# Side-chain swaps in a minibinder against a phage tail lysozyme domain protein

The target was a phage tail lysozyme domain-containing protein from an Alphaproteobacteria bacterium.

Target sequence: MLPPYWHFEQHHIKAIVDTAYEESGFRPCVKSRDGSVGLWQWRGSRRVYLHWRANTPATTCVSAESQVRFMIDELLTRREASAFFAARDYHTARSIFVRGFEVRRADLIRRAGL

Starting binder sequence: RRFRRRFRVFFDDDDVDDLVRFLSRNVDDEYVDRFLVVFYSVLLDLGVSDRVVRFIARILRRFRRRQ

Backbone model:
Amino acid sequence: MLPPYWHFEQHHIKAIVDTAYEESGFRPCVKSRDGSVGLWQWRGSRRVYLHWRANTPATTCVSAESQVRFMIDELLTRREASAFFAARDYHTARSIFVRGFEVRRADLIRRAGL
Amino acid sequence: RRFRRRFRVFFDDDDVDDLVRFLSRNVDDEYVDRFLVVFYSVLLDLGVSDRVVRFIARILRRFRRRQ
Repeated sequence: MLPPYWHFEQHHIKAIVDTAYEESGFRPCVKSRDGSVGLWQWRGSRRVYLHWRANTPATTCVSAESQVRFMIDELLTRREASAFFAARDYHTARSIFVRGFEVRRADLIRRAGL
Repeated sequence: RRFRRRFRVFFDDDDVDDLVRFLSRNVDDEYVDRFLVVFYSVLLDLGVSDRVVRFIARILRRFRRRQ
């Protein structure tokens, strides 16, 4: 069940779909040289958590269904979720979606006043 | 992460057609079809609004029709 304030619109869906295209070409078992895996190219601790939540050994490809479910769960629980759903156009939604998974370094620098 | 080519999907009334055309040219059809079916099924199961679910179904239908 999605919370009442988490309403997907078409531009949110386009942002998610286009990101999967760019990251993986929709190939659920693709693995990049930097160790990123799957539709939305999870790496590091997020990759470990993906496999744990999917009950899938680290050497086994996580099913596409589990990857989609995990992506939704990640999206709904991350700090950037409210900004993502508040976005009113594709480019804003896409930027937040992409940066919400990879952008904490820049955010930390801004908070530190650097 | 590397930057993507930012030029494929836009928010005009024809966004479905443009997306389908782009996907048809750039990805193996079976991967697109499988992804869209799974994505549709998960969102339907999670109770996402009918409008969004129908949007994904429309993309899938147009994709299959162009093949």

All structures and binding outcomes described here were computed rather than measured.

## Arginine 6 to glutamine, valine 27 to asparagine, valine 32 to tyrosine, phenylalanine 35 to isoleucine

In the binder's loops, Arg6 had no steady partner and Val27 touched target Tyr21 and Phe26. On helix 2, Val32 met target Phe26, and Phe35 lay against target Val17, Ala20, Phe26, Leu39 and Trp40. This variant was predicted to weaken binding greatly. It could not be placed reliably, possibly because isoleucine underfilled that hydrophobic pocket.

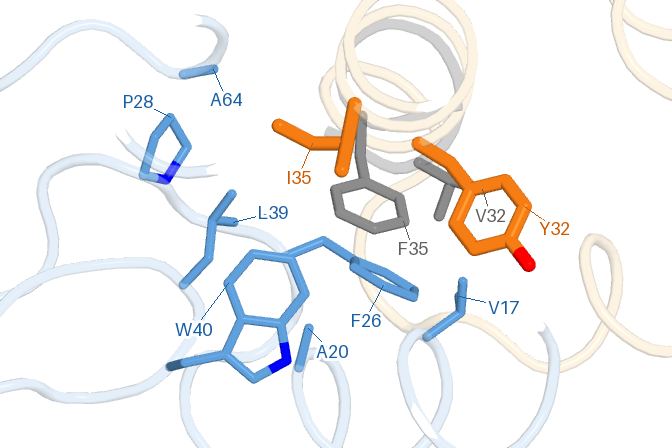
Phenylalanine 35 to isoleucine and valine 32 to tyrosine near target Val17, Phe26 and Trp40, with old side chains gray, new ones orange and target residues blue. Throughout, dashed lines are the polar contacts of just the one model drawn; a bond that most other predictions lack is treated as absent in the text.

## Arginine 5 to histidine, arginine 6 to histidine, asparagine 26 to arginine, valine 32 to isoleucine

Binder Arg5 grazed target Tyr21, Asn26 rested on it, Arg6 was free and Val32 touched target Phe26. Predicted binding was essentially unchanged. His5 lost contact, but His6, Arg26 and Leu23 met target Tyr21 and Ile32 kept target Phe26, suggesting a tolerant edge.

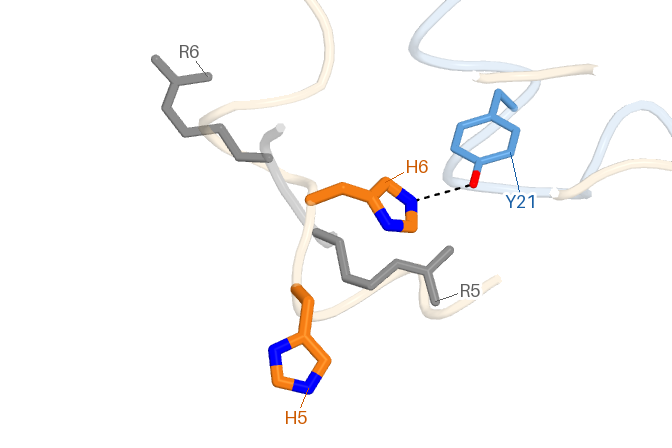
Arginine 5 to histidine and arginine 6 to histidine, with target Tyr21.

## Leucine 23 to glutamate, phenylalanine 35 to threonine

Binder Leu23, on helix 1, shared target Phe26 with the pocket-filling Phe35. The swaps were predicted to weaken binding sharply, and no dependable binding mode emerged. Both probably put polar groups against a surface suited to hydrocarbon.

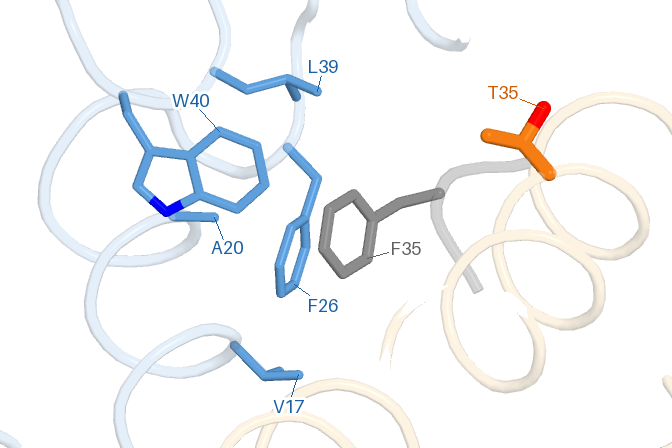
Phenylalanine 35 to threonine, overlaid near target Val17, Phe26 and Trp40.

## Leucine 19 to isoleucine, valine 42 to glycine, valine 48 to glycine, phenylalanine 55 to tyrosine

Binder Leu19 brushed target Asp18, Val42 on helix 2 met target Val68 and Arg69, and loop residue Val48 touched target Phe8. Phe55, on helix 3, covered target Gln10, Ile13 and Lys14. Binding was predicted to weaken greatly, with no reliable placement. The glycines may have removed packing and loosened the fold.

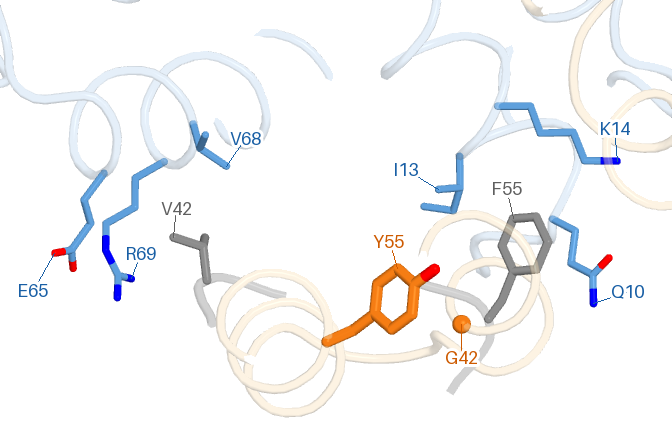
Phenylalanine 55 to tyrosine and valine 42 to glycine, overlaid near target Ile13, Lys14, Val68 and Arg69.

## Phenylalanine 11 to aspartate, tyrosine 31 to alanine

Binder loop residue Phe11 touched target His11 and Lys14, while Tyr31 on helix 2 spanned target Phe26, Arg27 and Pro28. This pair was predicted to strengthen binding and became the working design. Asp11 had no steady contact and Ala31 kept only target Phe26. However, the binder shifted, with Asp12 hydrogen-bonding to target Gln10 and Leu43 reaching target Ile72. Shedding the rings perhaps allowed better seating.

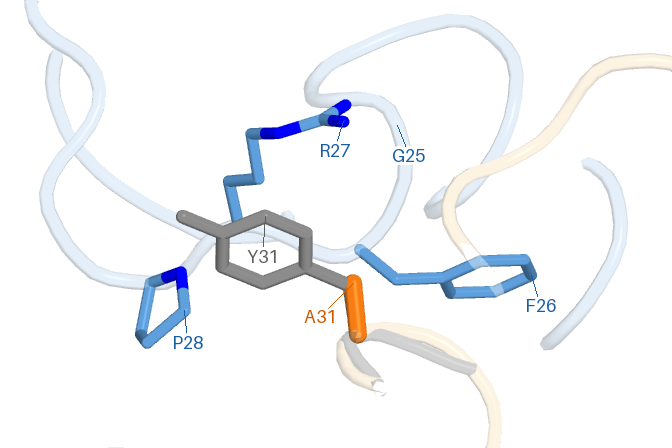
Tyrosine 31 to alanine beside target Phe26, Arg27 and Pro28.

## Phenylalanine 39 to tyrosine, valine 42 to glutamate

On binder helix 2, Phe39 sat against target Ile13, Ile16, Val17 and Val68, and Val42 against target Val68 and Arg69. A large weakening of binding was predicted, leaving the placement uncertain. Burying a hydroxyl or a charge here was probably costly.

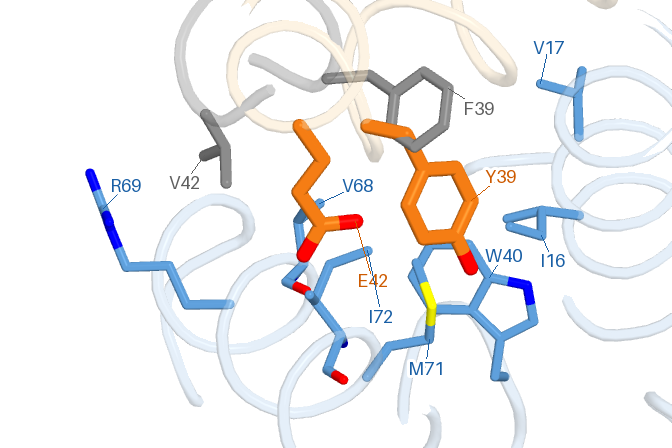
Phenylalanine 39 to tyrosine and valine 42 to glutamate, overlaid near target Ile16, Val17, Val68 and Arg69.

## Phenylalanine 22 to leucine, arginine 51 to tyrosine

Binder Phe22, on helix 1, touched target Tyr21, and Arg51, on helix 3, grazed target Gln10. The variant left predicted binding about the same. Leu22 added target Asp18, and Tyr51 skimmed target Glu9 and Gln10. Helix 1 gained contacts with target Gln10 and Lys14, perhaps offset by losing binder Asp12's hydrogen bond and Asp28's salt bridge to target Arg27.

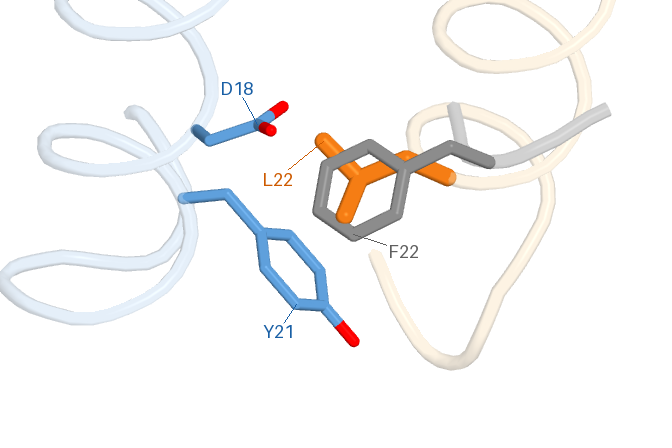
Phenylalanine 22 to leucine beside target Asp18 and Tyr21.

## Phenylalanine 22 to leucine, valine 52 to isoleucine

The same swap at binder Phe22, beside target Tyr21, was paired with one at Val52, which met target Phe8, Glu9 and Ile13 from helix 3. Together they were predicted to strengthen binding, and both entered the working design. Ile52 added target Gln10. On helix 1, Leu22 again reached target Asp18, Asp15 took over the hydrogen bond to target Gln10, and Asp18 and Leu19 engaged target Lys14. Isoleucine's extra carbon plausibly improved the fit, although neither swap was tested alone.

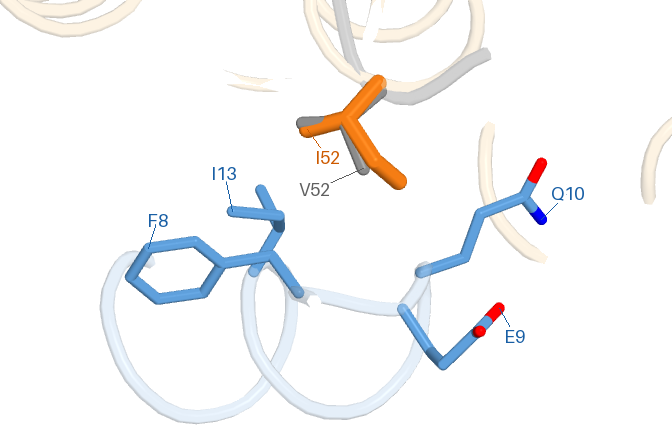
Valine 52 to isoleucine among target Phe8, Glu9, Gln10 and Ile13.

## Leucine 46 to phenylalanine, glycine 47 to alanine, arginine 51 to glutamine, phenylalanine 55 to leucine

Binder Leu46, on helix 2, touched target Tyr5 and Ile72, while Gly47 had no partner. Arg51 paired with target Glu9, and Phe55 covered target Gln10 and Ile13. The set was predicted to weaken binding greatly. Phe46 met target Phe8, Ile72 and Leu76, and Ala47 formed a backbone hydrogen bond with target Phe8. Losing the salt bridge and position 55's contact with target Ile13 may have outweighed these gains.

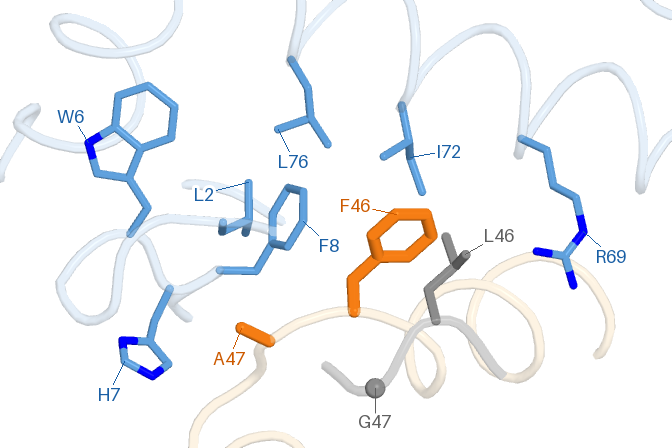
Leucine 46 to phenylalanine and glycine 47 to alanine near target Phe8, Ile72 and Leu76.

## Leucine 22 to glutamine, phenylalanine 55 to leucine

Binder Leu22 lay against target Asp18 and Tyr21, and Phe55 against target Gln10 and Ile13. Binding was predicted to weaken. Gln22 hydrogen-bonded to target Asp18 but left the tyrosine, Leu55 kept only target Gln10, and helix 1 lost its salt bridges to target Lys14. One hydrogen bond seemed poor compensation.

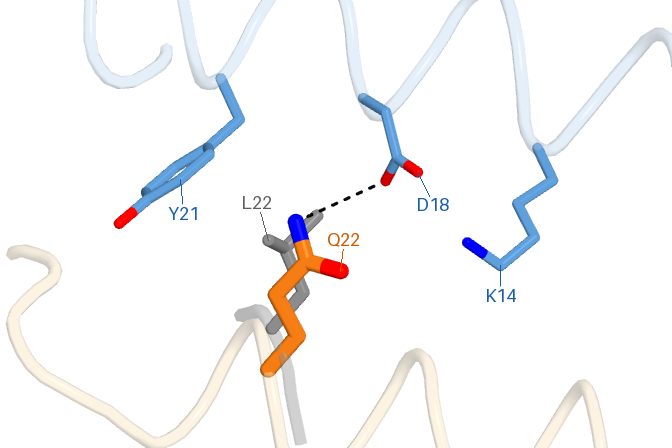
Leucine 22 to glutamine near target Lys14, Asp18 and Tyr21.

## Valine 32 to aspartate, phenylalanine 55 to serine

Binder Val32 touched target Phe26, and Phe55 covered target Gln10 and Ile13. These swaps were predicted to weaken binding severely. Asp32 stayed against the target's ring, likely a poor setting for a charge, and Ser55 retained only target Gln10. The binder shifted and lost both salt bridges to target Lys14.

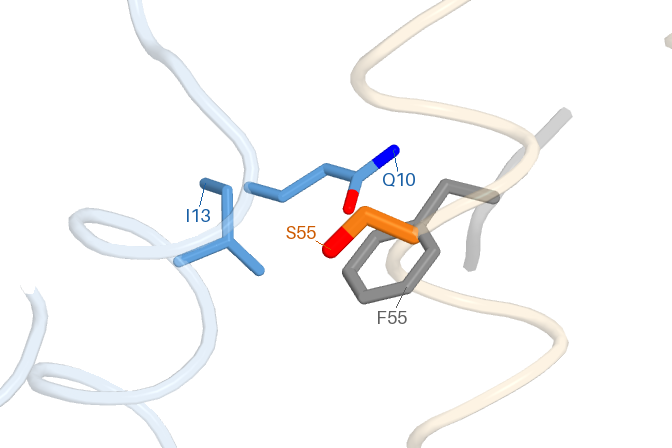
Phenylalanine 55 to serine beside target Gln10 and Ile13.

## Leucine 19 to isoleucine, phenylalanine 55 to alanine

Binder Leu19 rested on target Lys14 and Val17, and Phe55 on target Gln10 and Ile13. The prediction was for weaker binding. Ile19 lost target Val17, Ala55 only grazed target Gln10, and the shifted binder again lost its bridges to target Lys14. Reduced packing probably unsettled helix 1.

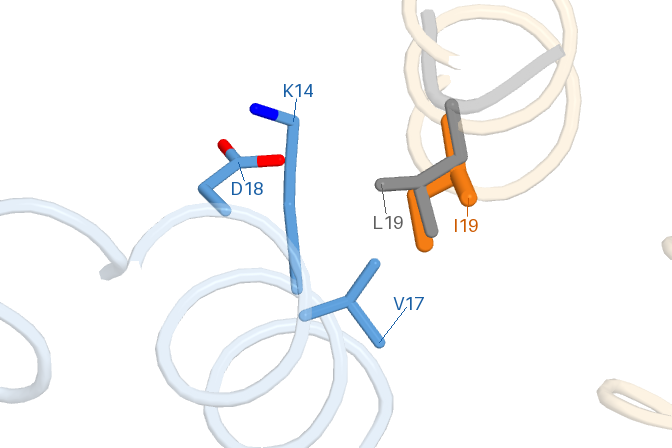
Leucine 19 to isoleucine near target Lys14, Val17 and Asp18.

## Aspartate 13 to glycine, aspartate 15 to proline, valine 27 to aspartate, phenylalanine 55 to leucine

On binder helix 1, Asp13 was free and Asp15 bonded to target Gln10 and Lys14. Val27 touched target Tyr21, Gly25 and Phe26, and Phe55 met target Gln10 and Ile13. This variant was predicted to weaken binding greatly. Leu55 kept both partners, but Gly13, Pro15 and Asp27 had none. Besides the lost contacts, glycine and proline may have destabilized the helix.

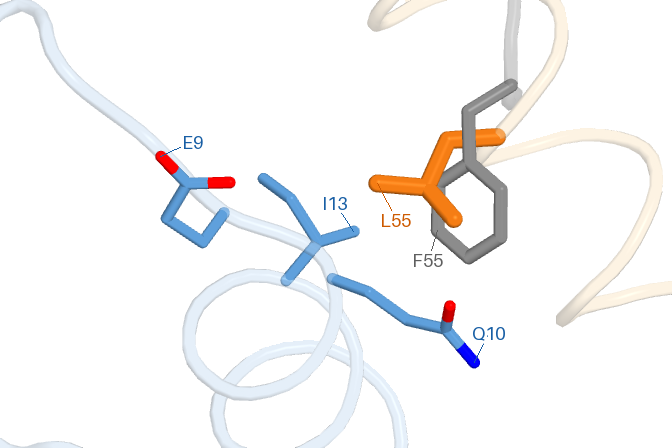
Phenylalanine 55 to leucine near target Glu9, Gln10 and Ile13.

## Arginine 6 to proline, valine 9 to methionine, asparagine 26 to alanine, valine 32 to alanine

Binder loop residues Arg6, Val9 and Asn26 had no steady partners, and Val32 touched target Phe26. The four swaps were predicted to strengthen binding and joined the working design. Pro6 and Met9 stayed free, while both alanines met target Phe26. Binder Leu22 gained target Val17 and Arg25 gained target Tyr21, although Val27 left both target rings. Small side chains may have allowed a closer approach.

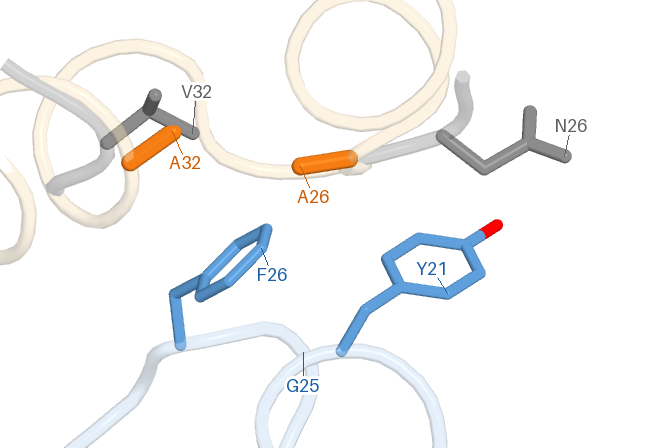
Asparagine 26 to alanine and valine 32 to alanine near target Tyr21, Gly25 and Phe26.

## Leucine 46 to valine, valine 53 to leucine, arginine 54 to aspartate, isoleucine 56 to valine

Binder Leu46 touched target Ile72 and Ile56 touched target Ile13, whereas Val53 and Arg54 made no contact. No clear change in binding was predicted. Both new valines only brushed the target, and Leu53 and Asp54 stayed free, suggesting that these positions tolerated change.

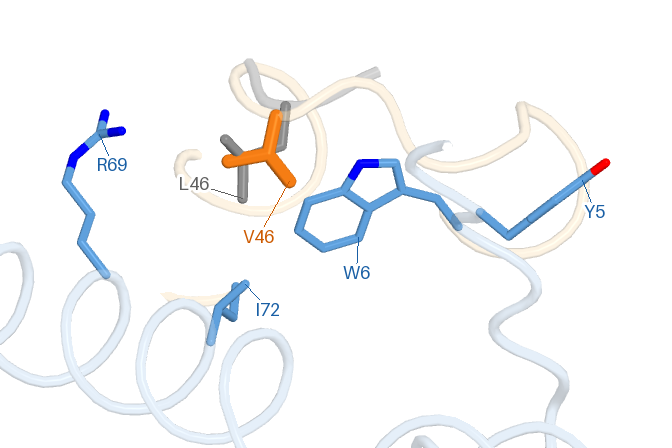
Leucine 46 to valine near target Arg69 and Ile72.

## Alanine 32 to isoleucine, leucine 43 to valine, valine 48 to phenylalanine, arginine 51 to aspartate

Binder Ala32 met target Phe26, and Leu43 grazed target Phe8, Ile13 and Ile72. Val48 touched target Phe8, and Arg51 paired with target Glu9. The combination was predicted to weaken binding. Ile32 kept its partner, Val43 grazed only target Ile72, and Phe48 added target Tyr5 and Ile72. Asp51 hydrogen-bonded to target Gln10, but replacing a salt bridge with a like charge near target Glu9 may have hurt.

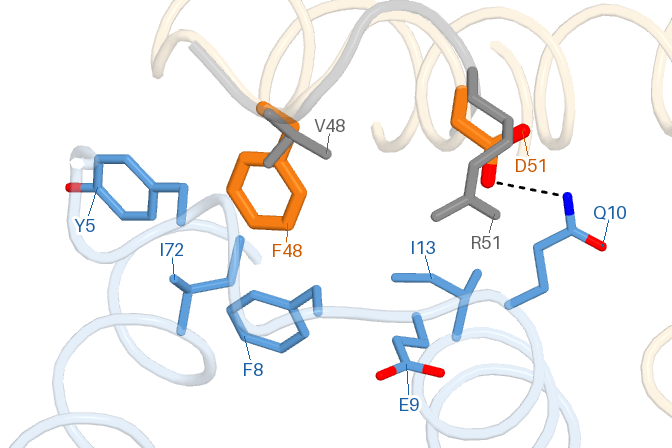
Valine 48 to phenylalanine and arginine 51 to aspartate near target Phe8, Glu9, Gln10 and Ile72.

## Alanine 26 to lysine, leucine 43 to alanine

Binder Ala26 sat against target Phe26, and Leu43 lightly touched target Phe8, Ile13 and Ile72. Binding was predicted to weaken greatly. Lys26 only skimmed target Tyr21, Ala43 lost contact, and the gains made earlier by binder Leu22 and Arg25 disappeared. These modest changes did not fully explain the size of the effect.

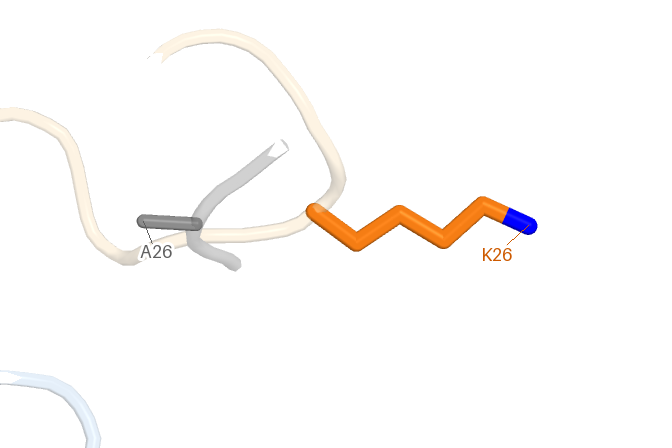
Alanine 26 to lysine, with no target residue near enough to draw.

## Arginine 21 to glutamate, phenylalanine 39 to leucine

Binder Arg21, on helix 1, had no partner, while Phe39 lay against target Ile13, Ile16 and Val17. Predicted binding held about level. Glu21 stayed free and Leu39 only grazed target Val17 and Val68, so a nonpolar side chain apparently sufficed without a ring.

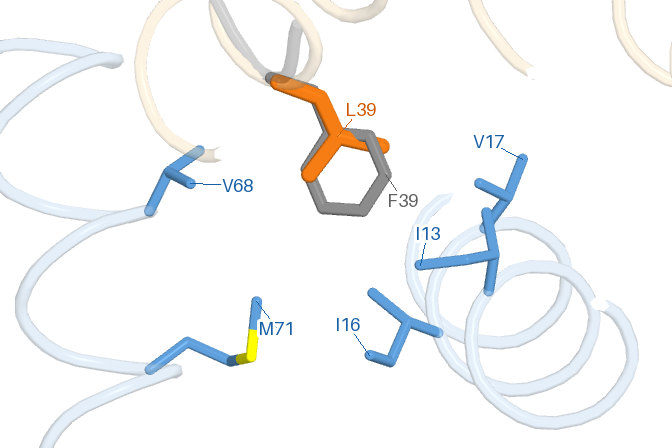
Phenylalanine 39 to leucine near target Ile13, Ile16, Val17 and Val68.

## Aspartate 15 to lysine, leucine 19 to isoleucine, leucine 22 to histidine, alanine 31 to methionine

Binder Asp15 bonded to target Gln10 and Lys14, and Leu19 touched target Lys14 and Val17. Leu22 met target Val17, Asp18 and Tyr21, and Ala31 met target Arg27. The swaps were predicted to weaken binding sharply. Lys15 rested on target Gln10 and His11, and Met31 kept its partner. Ile19 and His22 left target Val17, and both bridges to target Lys14 vanished. Charge reversal and poorer packing probably both contributed.

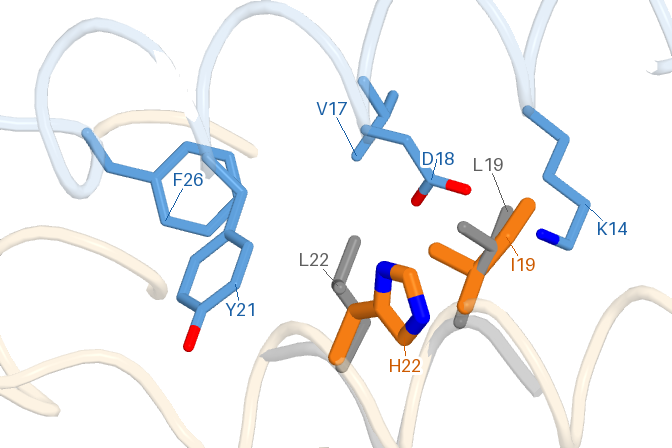
Leucine 22 to histidine and leucine 19 to isoleucine near target Lys14, Val17, Asp18 and Tyr21.

## The final design and the target's preferences

The best design carried Pro6, Met9, Asp11, Leu22, Ala26, Ala31, Ala32 and Ile52. It was predicted to bind far more strongly than the starting binder, with a confidently modelled interface.

Final binder sequence: RRFRRPFRMFDDDDDVDDLVRLLSRAVDDEAADRFLVVFYSVLLDLGVSDRIVRFIARILRRFRRRQ

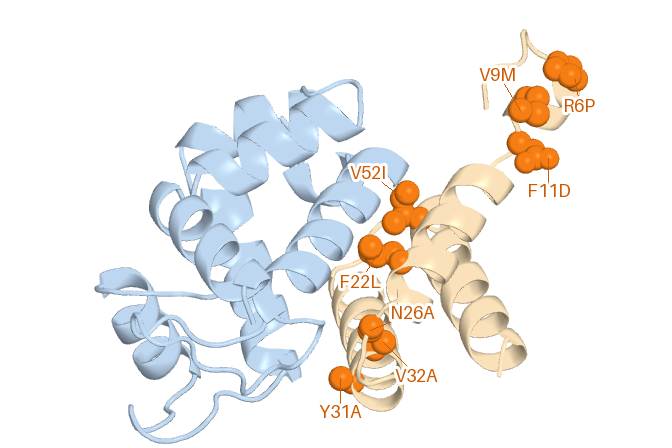
The final complex, with the target pale blue, the binder pale orange and side chains that differ from the start as orange spheres.

The predictions favored a hydrophobic center, with binder Phe35 in the pocket around target Val17, Phe26 and Trp40, phenylalanine or leucine at 39, and Val42 against target Val68. Binder Leu19 and Leu22 suited target Val17, while Ile52 and Phe55 covered target Ile13. Every variant that replaced Phe55 was predicted to weaken binding, although each included other swaps.

At the edges, the predictions favored alanines at binder positions 26, 31 and 32, near target Phe26 and Arg27. They also favored complementary charges: binder Asp15 and Asp18 for target Lys14, and binder Arg51 for target Glu9, although tyrosine was tolerated there in one pairing. They argued against polar groups in the hydrophobic center, glycine or proline in the contacting helices, and losing the salt bridges to target Lys14.